The target is 3-oxoacyl-(acyl-carrier-protein) reductase from an unclassified member of the Parcubacteria group.

Target sequence: MSKTIIITGSSSGIGKAAVELMSKDGHRILMLSRNKKTLEALAKKNQNCAAFPCDLRDAKAVAQTAKIITKKFPQIDVLVNNAGVGFPTRLDEIKEKEYDDIMDTNVKGLVFLTREILKQMKKNDSGHIINVSSPAGVQANPVAPIYCASKFALEGYTQGLRMQVKEEKKNIRVSLVRPGGVDTNYWGKREAPREKFMTPQEMALVLKFIIDYPEQSNVFDITMESAR

Starting minibinder: GSLSEAEKESILDFVRDLIKARYKSKLGLDFEKDFSSLQVTPNDKGGWEVNLPPNIAKKLGADIKVIIEELPRKSEKEMKDPSIIVKLKVLN

Folding the sequences together gives this model.
């Protein structure tokens, strides 16, 4: 059944792969990302995709964009919170902009986008929120502690969201994904073979699985692990 | 608990899709025929898993395993609202 799906971070990586896959499945995709030209190119190449250029670091603009979306699309079935940024940080050298870029994208922008979408989902008593976390959200590392902190915050936020939805007895599913092995050389070199990492296309299939899972049930968490 | 038939179907579709995405250039297989024997089976930890058939595992090098855990439940009422936890292991 065709669904209306919001995907953040939709101009690259996992988000772009998810747009392409879910458009082929016949879904309506509402794309939120900073890069207007990339979103317009995606909308041109993929059926039933709409571009909503927006920088998650600007929480007021995010909330305003979400209000426009919820007015135009009165039934948002799925919100995929996939947008995120990360880079190495040294804690004795951290600059305010580095902190803000990570926290405003990965936490604040997500929270205020979700606030507006959640209002509609609660009104409709229907919805599904999927938060893309990381292994860094349950185990920190010395390379990128601010990024790790942002993903720990997302883990706690997601738990609280589930608790509130359950307490209010709303028919809203909440799922969390921890992509593993989708690493870049930017985070530091690892000796692990590349064939053990999941591709953006494989991660899009993970998101599809969560969305397609029978609606009377829920995929609570998915974690990707190396077997070695 | 037990997984519904719809849940089992969704899990098996996911496993087939992942294998196709990772190994399509190695296969030349009729995935409908070659994966018709895939099953979601109980494991020894109170959850479920999907294992590749031995002949397919040998062909592929057997590097994907899906493990499903049921959320801990305290009452029979909670069993009527099931949620699953999925661990996707990349195996050799």
């Amino acid at each position: 059944m065709s669904k209306t799906i919001i995907i953040t971070g939709s101009s690259s990586g996992i988000g772009k792969a998810a747009v392409e896959l879910m458009s082929k499945d016949g879904h309506r995709i509402l794309m939120l990302s900073r890069n207007k030209k990339t979103l317009e190119a995606l909308a041109k190449k993929n059926q039933n995709c709409a571009a909503f250029p927006c920088d998650l670091r600007d929480a007021k603009a995010v909330a305003q964009t979400a209000k426009i979306i919820t007015k135009k699309f009165p039934q948002i079935d799925v919100l995929v919170n996939n947008a995120g940024v990360g880079f190495p940080t040294r804690l004795d050298e951290i600059k305010e902009k580095e902190y803000d870029d990570i926290m405003d994208t990965n936490v604040k922008g997500l929270v205020f986008l979700t606030r507006e979408i959640l209002k509609q989902m609660k009104k409709n008593d229907s919805g599904h929120i999927i938060n893309v976390s990381s292994p860094a959200g349950v185990q920190a590392n010395p390379v990128a502690p601010i990024y790790c902190a942002s993903k720990f915050a997302l883990e706690g936020y997601t738990q609280g969201l589930r608790m509130q939805v359950k307490e209010e007895k709303k028919n809203i599913r909440v799922s969390l994904v921890r992509p593993g092995g989708v690493d870049t050389n930017y985070w530091g070199k690892r000796e692990a073979p590349r064939e053990k990492f999941m591709t953006p296309q494989e991660m899009a299939l993970v998101l599809k699985f969560i969305i397609d899972y029978p609606e009377q049930s829920n995929v609570f968490d998915i974690t990707m692990e190396s077997a070695r | 608990g037990s997984l519904s038939e719809a849940e089992k179907e969704s899990i098996l579709d996911f496993v087939r899709d992942l294998i196709k995405a990772r190994y399509k250039s190695k296969l030349g297989l009729d995935f409908e025929k070659d994966f018709s024997s895939l099953q979601v089976t109980p494991n020894d930890k109170g959850g479920w898993e999907v294992n590749l058939p031995p002949n397919i595992a040998k062909k592929l090098g057997a590097d994907i395993k899906v493990i499903i855990e049921e959320l801990p439940r305290k009452s029979e009422k909670e069993m009527k609202d099931p949620s699953i936890i999925v661990k996707l292991k990349v195996l050799n």

All structures and binding outcomes here are computed predictions, and none comes from an experiment.

What happens on mutating the binder's leucine 18 to lysine and proline 82 to serine? Leu18, on the first helix, rests against the target's Glu202, while Pro82, on the last strand, shares backbone hydrogen bonding with the target's Asn218. The variant is a far poorer predicted binder and is dropped. Lys18 forms a salt bridge with Glu202, but Ser82 loses the backbone pairing, as does the binder's Val86 with the target's Thr223. Weakened strand pairing may outweigh the new charge pair.

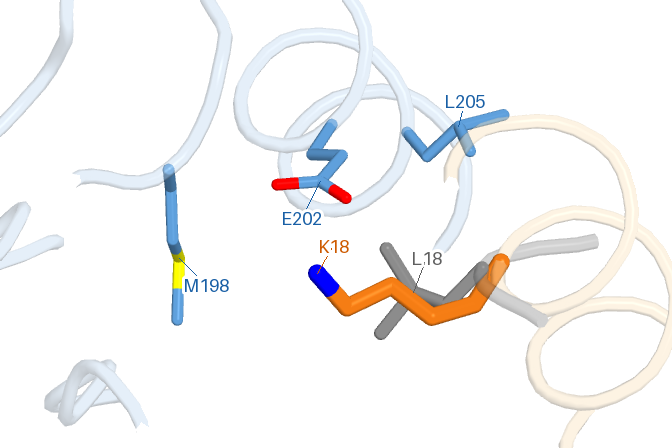
Leucine 18 to lysine, with the old side chain gray, the new one orange, and the target's Met198, Glu202 and Leu205 blue. Dashes in these pictures mark polar contacts in a single prediction; the discussion ignores those that don't recur across predictions.

How does the binder respond to valine 86 to methionine with valine 90 to arginine? Val86 pairs with the target's strand and touches its Ile222, whereas Val90 only grazes the target. These mutations are predicted to impair binding. Met86 reaches the target's Val206 but loses its backbone hydrogen bonds as the binder shifts, and Arg90 finds no lasting partner. The longer methionine may push the strands apart.

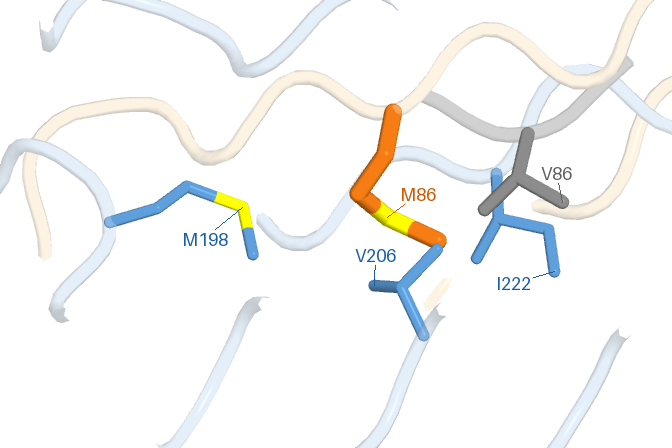
Valine 86 to methionine near the target's Met198, Val206 and Ile222, with the parent overlaid on the new pose.

What about phenylalanine 14 to glutamine and aspartate 17 to alanine in the binder's helix? Phe14 covers the target's Leu205, Val206 and Phe209, and Asp17 also meets Leu205. The variant underperforms severely in silico. It cannot be placed reliably on the target, so its contacts are unknown, but a polar amide is probably a poor substitute for an aromatic ring on this hydrophobic patch.

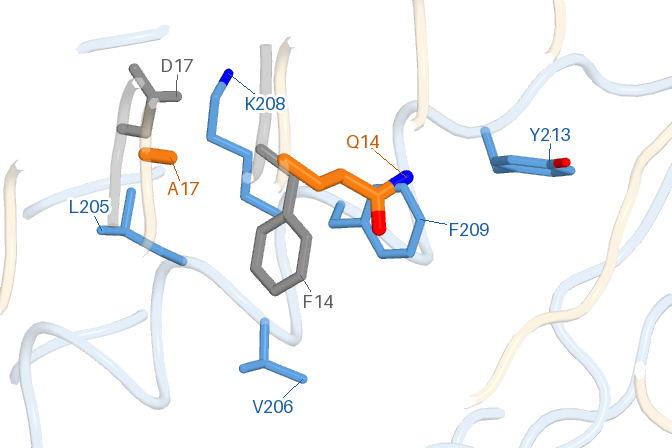
Phenylalanine 14 to glutamine and aspartate 17 to alanine, overlaid on the parent's pose beside the target's Leu205, Val206 and Phe209.

What comes of changing the binder's lysine 33 to glutamine and lysine 89 to arginine? Lys33 has no stable contact, and Lys89 just brushes the target's Glu225 and Ala227. This variant outperforms the starting design in silico and becomes the parent. Arg89 forms a salt bridge with Glu225 and lies against Ala227, which plausibly outweighs repulsion from the target's nearby Arg228, although the two mutations are not tested separately.

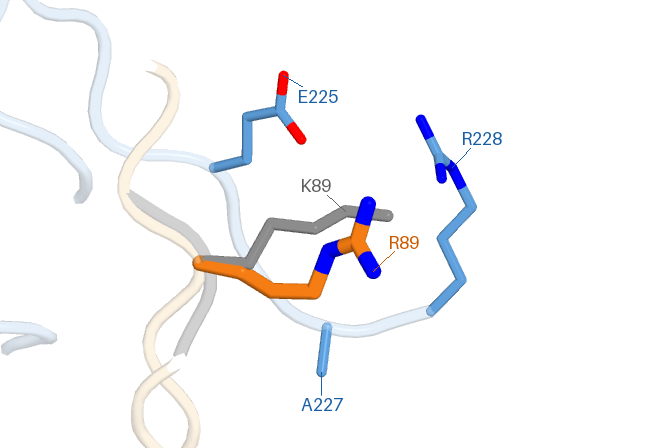
Lysine 89 to arginine beside the target's Glu225, Ala227 and Arg228.

How do alanine 6 to threonine and alanine 21 to glycine affect the binder? Ala6 sits against the target's Pro214, and Ala21 skims its Glu202 and Leu205. The result is a poorer predicted binder. Thr6 still meets Pro214, Gly21 loses touch, and the binder's Ser83 slips off the target's Asn218 and Phe220. Both new residues favor helices less than alanine does, which may explain the cost.

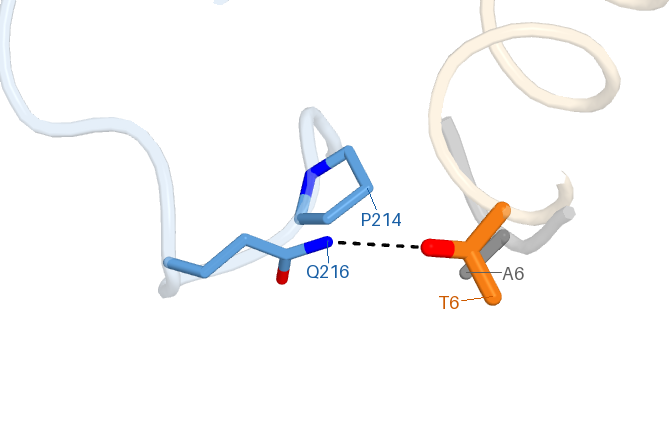
Alanine 6 to threonine near the target's Pro214 and Gln216.

What if the binder takes alanine 6 to valine and serine 10 to tryptophan? Ala6 and Ser10 touch the target's Pro214 and Tyr213, respectively. In silico, the variant underperforms the parent. Val6 keeps its contact, and Trp10 spreads over the target's Lys208, Phe209, Asp212, Tyr213 and Pro214. However, the binder's Ile11 leaves Tyr213 and its Pro82 unpairs from the target's Asn218, so the bulky ring may gain contacts at the expense of others.

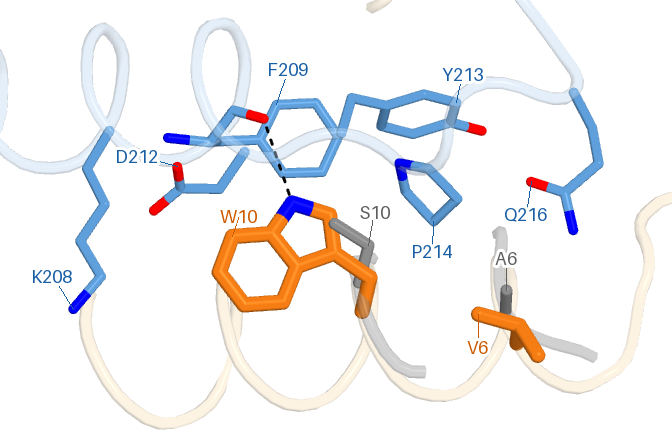
Serine 10 to tryptophan and alanine 6 to valine, with target residues including Phe209, Tyr213 and Pro214.

What follows from glutamate 7 to proline and isoleucine 11 to tryptophan? The binder's Glu7 hydrogen bonds to the target's Tyr213 and Ser217, and its Ile11 nestles against the target's Phe209 and Tyr213. The pair is predicted to impair binding greatly. Trp11 keeps both aromatic neighbors and hydrogen bonds to Tyr213, but Pro7 makes no lasting contact and the binder moves. Proline may distort the helix, and tryptophan may crowd the interface.

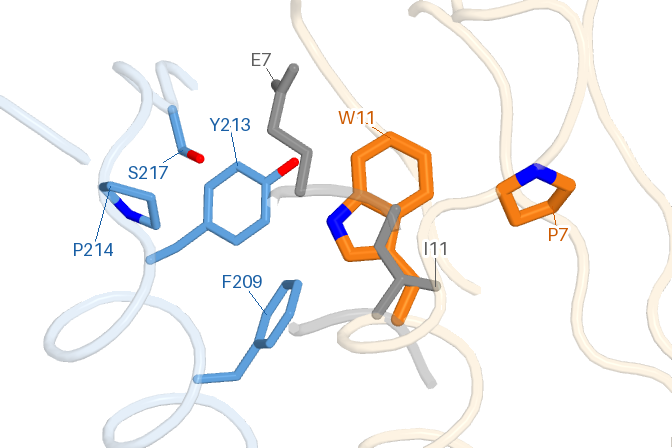
Isoleucine 11 to tryptophan and glutamate 7 to proline by the target's Phe209, Tyr213, Pro214 and Ser217.

How does the binder fare with isoleucine 19 to valine and arginine 22 to tyrosine? Ile19 has no regular target partner, while Arg22 forms a salt bridge with the target's Glu202 and a hydrogen bond to its Phe197 backbone. This variant is a poorer predicted binder. Tyr22 leans on Glu202 without either polar interaction, and the binder's strand sheds some packing. The rigid ring may fit awkwardly here, but the cause is uncertain.

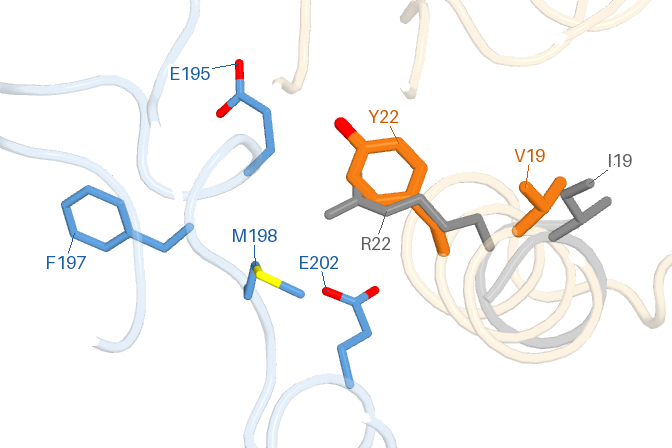
Arginine 22 to tyrosine and isoleucine 19 to valine, with the target's Glu195, Phe197, Met198 and Glu202.

What do aspartate 81 to glutamate and proline 82 to phenylalanine do in the binder's strand? Asp81 has no stable contact, and the Pro82 backbone bonds to the target's Ser217 and Asn218. Together they are predicted to improve binding, and both are carried forward. Glu81 reaches the target's Asn218 and Phe220, while Phe82 meets its Tyr213 and pairs with the Asn218 and Phe220 backbones. The binder's Ile84 originally made that pairing, so the strand appears to have slid by two residues. Unlike proline, phenylalanine has a backbone NH to donate, which may support this alignment. The shift also brings the binder's Met79 against the target's Arg173 and Gln216.

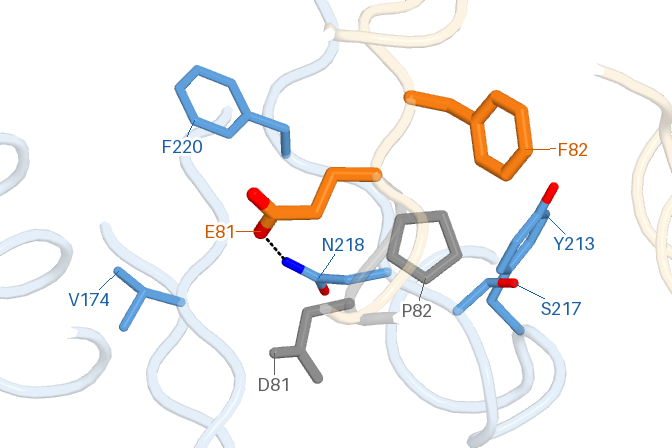
Proline 82 to phenylalanine and aspartate 81 to glutamate near the target's Tyr213, Asn218 and Phe220, with the parent overlaid on the new pose.

What is the effect of serine 10 to arginine with glutamate 78 to serine? The binder's Ser10 now only skims the target, and its Glu78 forms a salt bridge with the target's Lys166. Predicted binding is about unchanged, so the parent stays. Arg10 stretches along the target's Phe209, Asp212, Tyr213 and Pro214, while Ser78 loses the bridge. These changes may cancel, or neither may matter much.

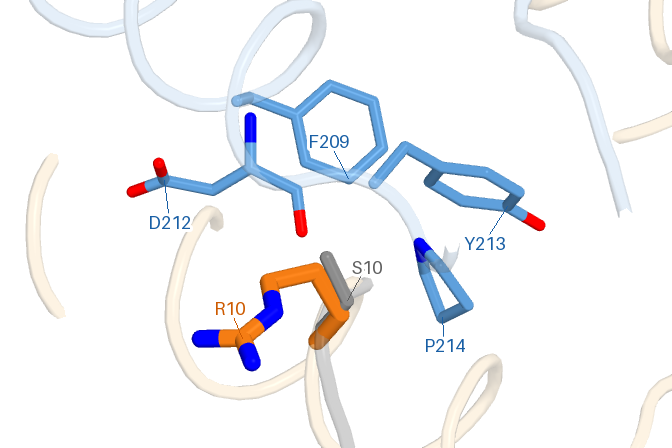
Serine 10 to arginine beside the target's Phe209, Asp212, Tyr213 and Pro214.

And glutamate 7 to tyrosine with glutamate 78 to alanine? The binder's Glu7 touches the target's Tyr213 and Pro214 and hydrogen bonds to its Ser217, while Glu78 pairs with the target's Lys166. The variant roughly matches the parent in silico and is not kept. Tyr7 touches the same neighbors without the hydrogen bond, and Ala78 loses the salt bridge, suggesting that neither polar link is essential.

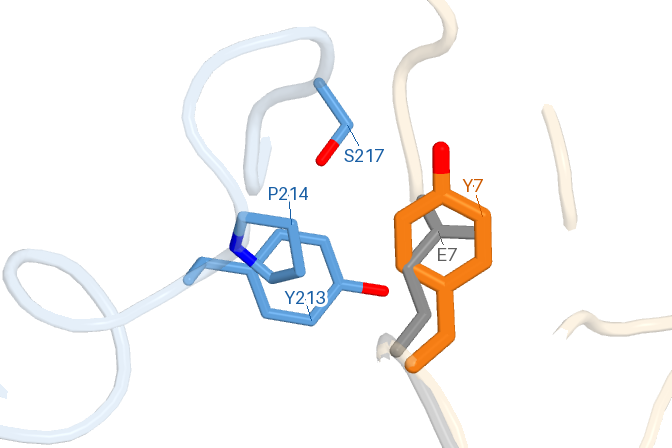
Glutamate 7 to tyrosine near the target's Tyr213, Pro214 and Ser217.

What happens with isoleucine 19 to valine and glutamine 39 to glutamate? Neither binder residue is in consistent contact with the target. The variant is a better predicted binder and becomes the parent. The new residues stay off the target too, and although the binder's Glu81 gains packing against the target's Asn218, the contacts offer no clear explanation.

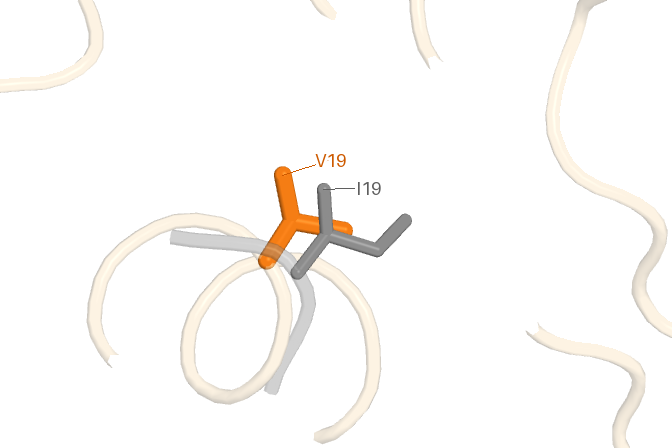
Isoleucine 19 to valine, with no target residue near enough to show.

How does the binder take phenylalanine 82 to proline and leucine 88 to asparagine? Phe82 touches the target's Tyr213 and pairs with its Asn218 and Phe220 backbones, while Leu88 pairs with its Glu225 and Ala227. The variant underperforms by a wide margin in silico. Asn88 keeps its backbone bonds, but Pro82 and the binder's Met79 and Glu81 all lose their hold on Asn218. Proline probably loosens this end of the strand, though losing leucine's hydrophobic side chain could also contribute.

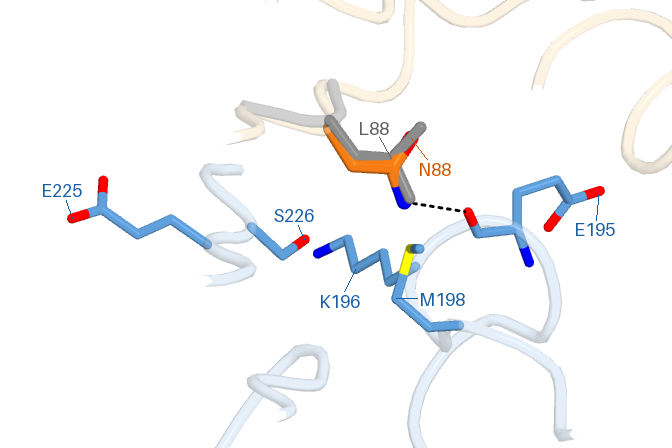
Leucine 88 to asparagine among target residues including Lys196, Met198 and Glu225.

What about leucine 3 to phenylalanine and phenylalanine 14 to arginine in the binder? Leu3 grazes the target's Tyr213, and Phe14 sits among its Leu205, Val206, Phe209 and Ile222. A much poorer predicted binder results. Phe3 remains peripheral, Arg14 retains only Phe209, and the binder's Val86 comes away from Ile222. As with glutamine earlier, the likely problem is a polar group on a hydrophobic surface.

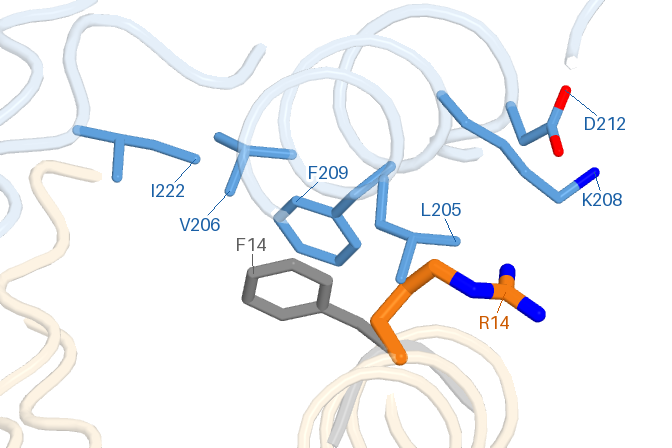
Phenylalanine 14 to arginine, with target residues including Leu205, Val206, Phe209 and Ile222.

Where do glutamate 81 to aspartate and lysine 87 to histidine leave the binder? Glu81 engages the target's Asn218 and Phe220, and Lys87 hardly reaches its Glu225. The variant performs about like the parent in silico and is set aside. Asp81 keeps the hydrogen bond to Asn218 with less packing, and His87 hydrogen bonds to Glu225, so small gains and losses may balance.

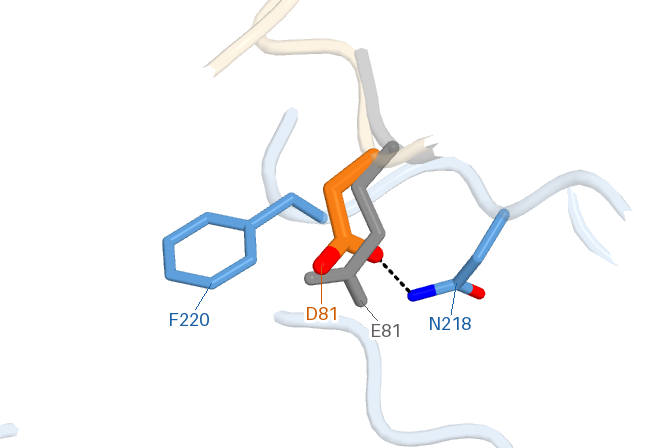
Glutamate 81 to aspartate beside the target's Asn218 and Phe220.

What results from arginine 22 to isoleucine and leucine 71 to alanine in the binder? Arg22 bridges to the target's Glu202 and now bonds to its Glu195 backbone, while Leu71 touches its Phe220. Little change in binding is predicted, and the parent is retained. Ile22 still touches Glu202, Ala71 still meets Phe220, and the binder's Glu81 gains a salt bridge with the target's Lys166. The Arg22 bridge thus seems dispensable here, or is compensated.

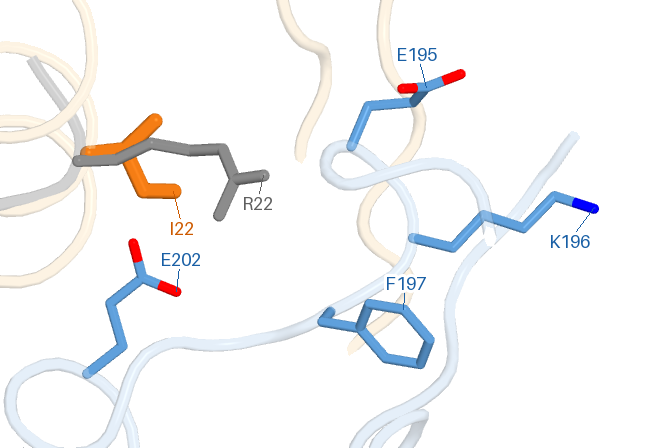
Arginine 22 to isoleucine near the target's Glu195, Lys196, Phe197 and Glu202.

How does alanine 6 to valine go with lysine 80 to alanine? The binder's Ala6 lightly brushes the target's Pro214, and its Lys80 pairs with the backbone of the target's Asn218. The variant is a comparable predicted binder and is not adopted. Val6 settles against Pro214, and Ala80 preserves the pairing, which presumably does not need the lysine side chain.

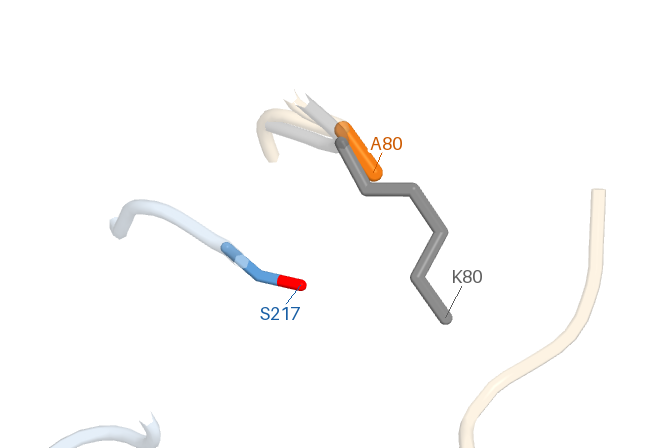
Lysine 80 to alanine beside the target's Ser217.

Which design comes out best overall? It is the one carrying isoleucine 19 to valine, lysine 33 to glutamine, glutamine 39 to glutamate, aspartate 81 to glutamate, proline 82 to phenylalanine and lysine 89 to arginine. It far outperforms the starting design in silico, and its interface is modelled with confidence.

Final minibinder: GSLSEAEKESILDFVRDLVKARYKSKLGLDFEQDFSSLEVTPNDKGGWEVNLPPNIAKKLGADIKVIIEELPRKSEKEMKEFSIIVKLRVLN

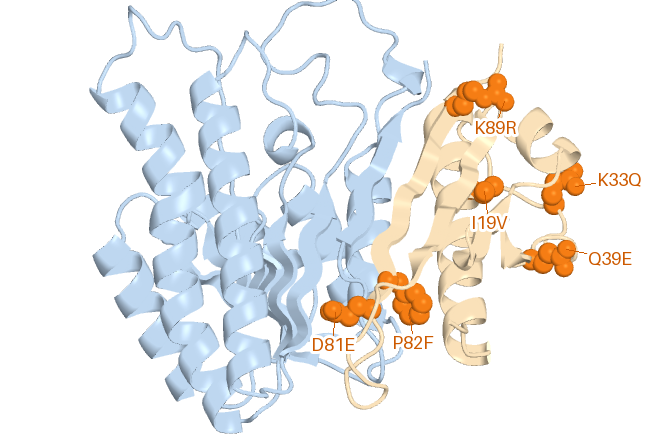
The whole final complex, with the target pale blue, the binder pale orange and the side chains that differ from the start as orange spheres.

What does this target want from a binder? Since mutations come in pairs, the lessons for single positions are inferences. The predictions favor a binder whose backbone, from residue 80 to 88, pairs with the target from Asn218 to Ala227. Along that stretch they favor an acidic residue at 81, phenylalanine at 82 against the target's Tyr213, compact hydrophobic residues at 84 and 86 against its Ile222, and arginine at 89 near its Ala227. On the binder's helix, they favor keeping Ile11, Leu18 and especially Phe14 over the target's Leu205, Val206 and Phe209.

The predictions disfavor polar residues at binder position 14, tryptophan at 10 or 11, proline or glycine in the helix, and changes that loosen the strand pairing. Outlying salt bridges from binder positions 22 and 78 appear replaceable, and extra contacts alone do not ensure better predicted binding.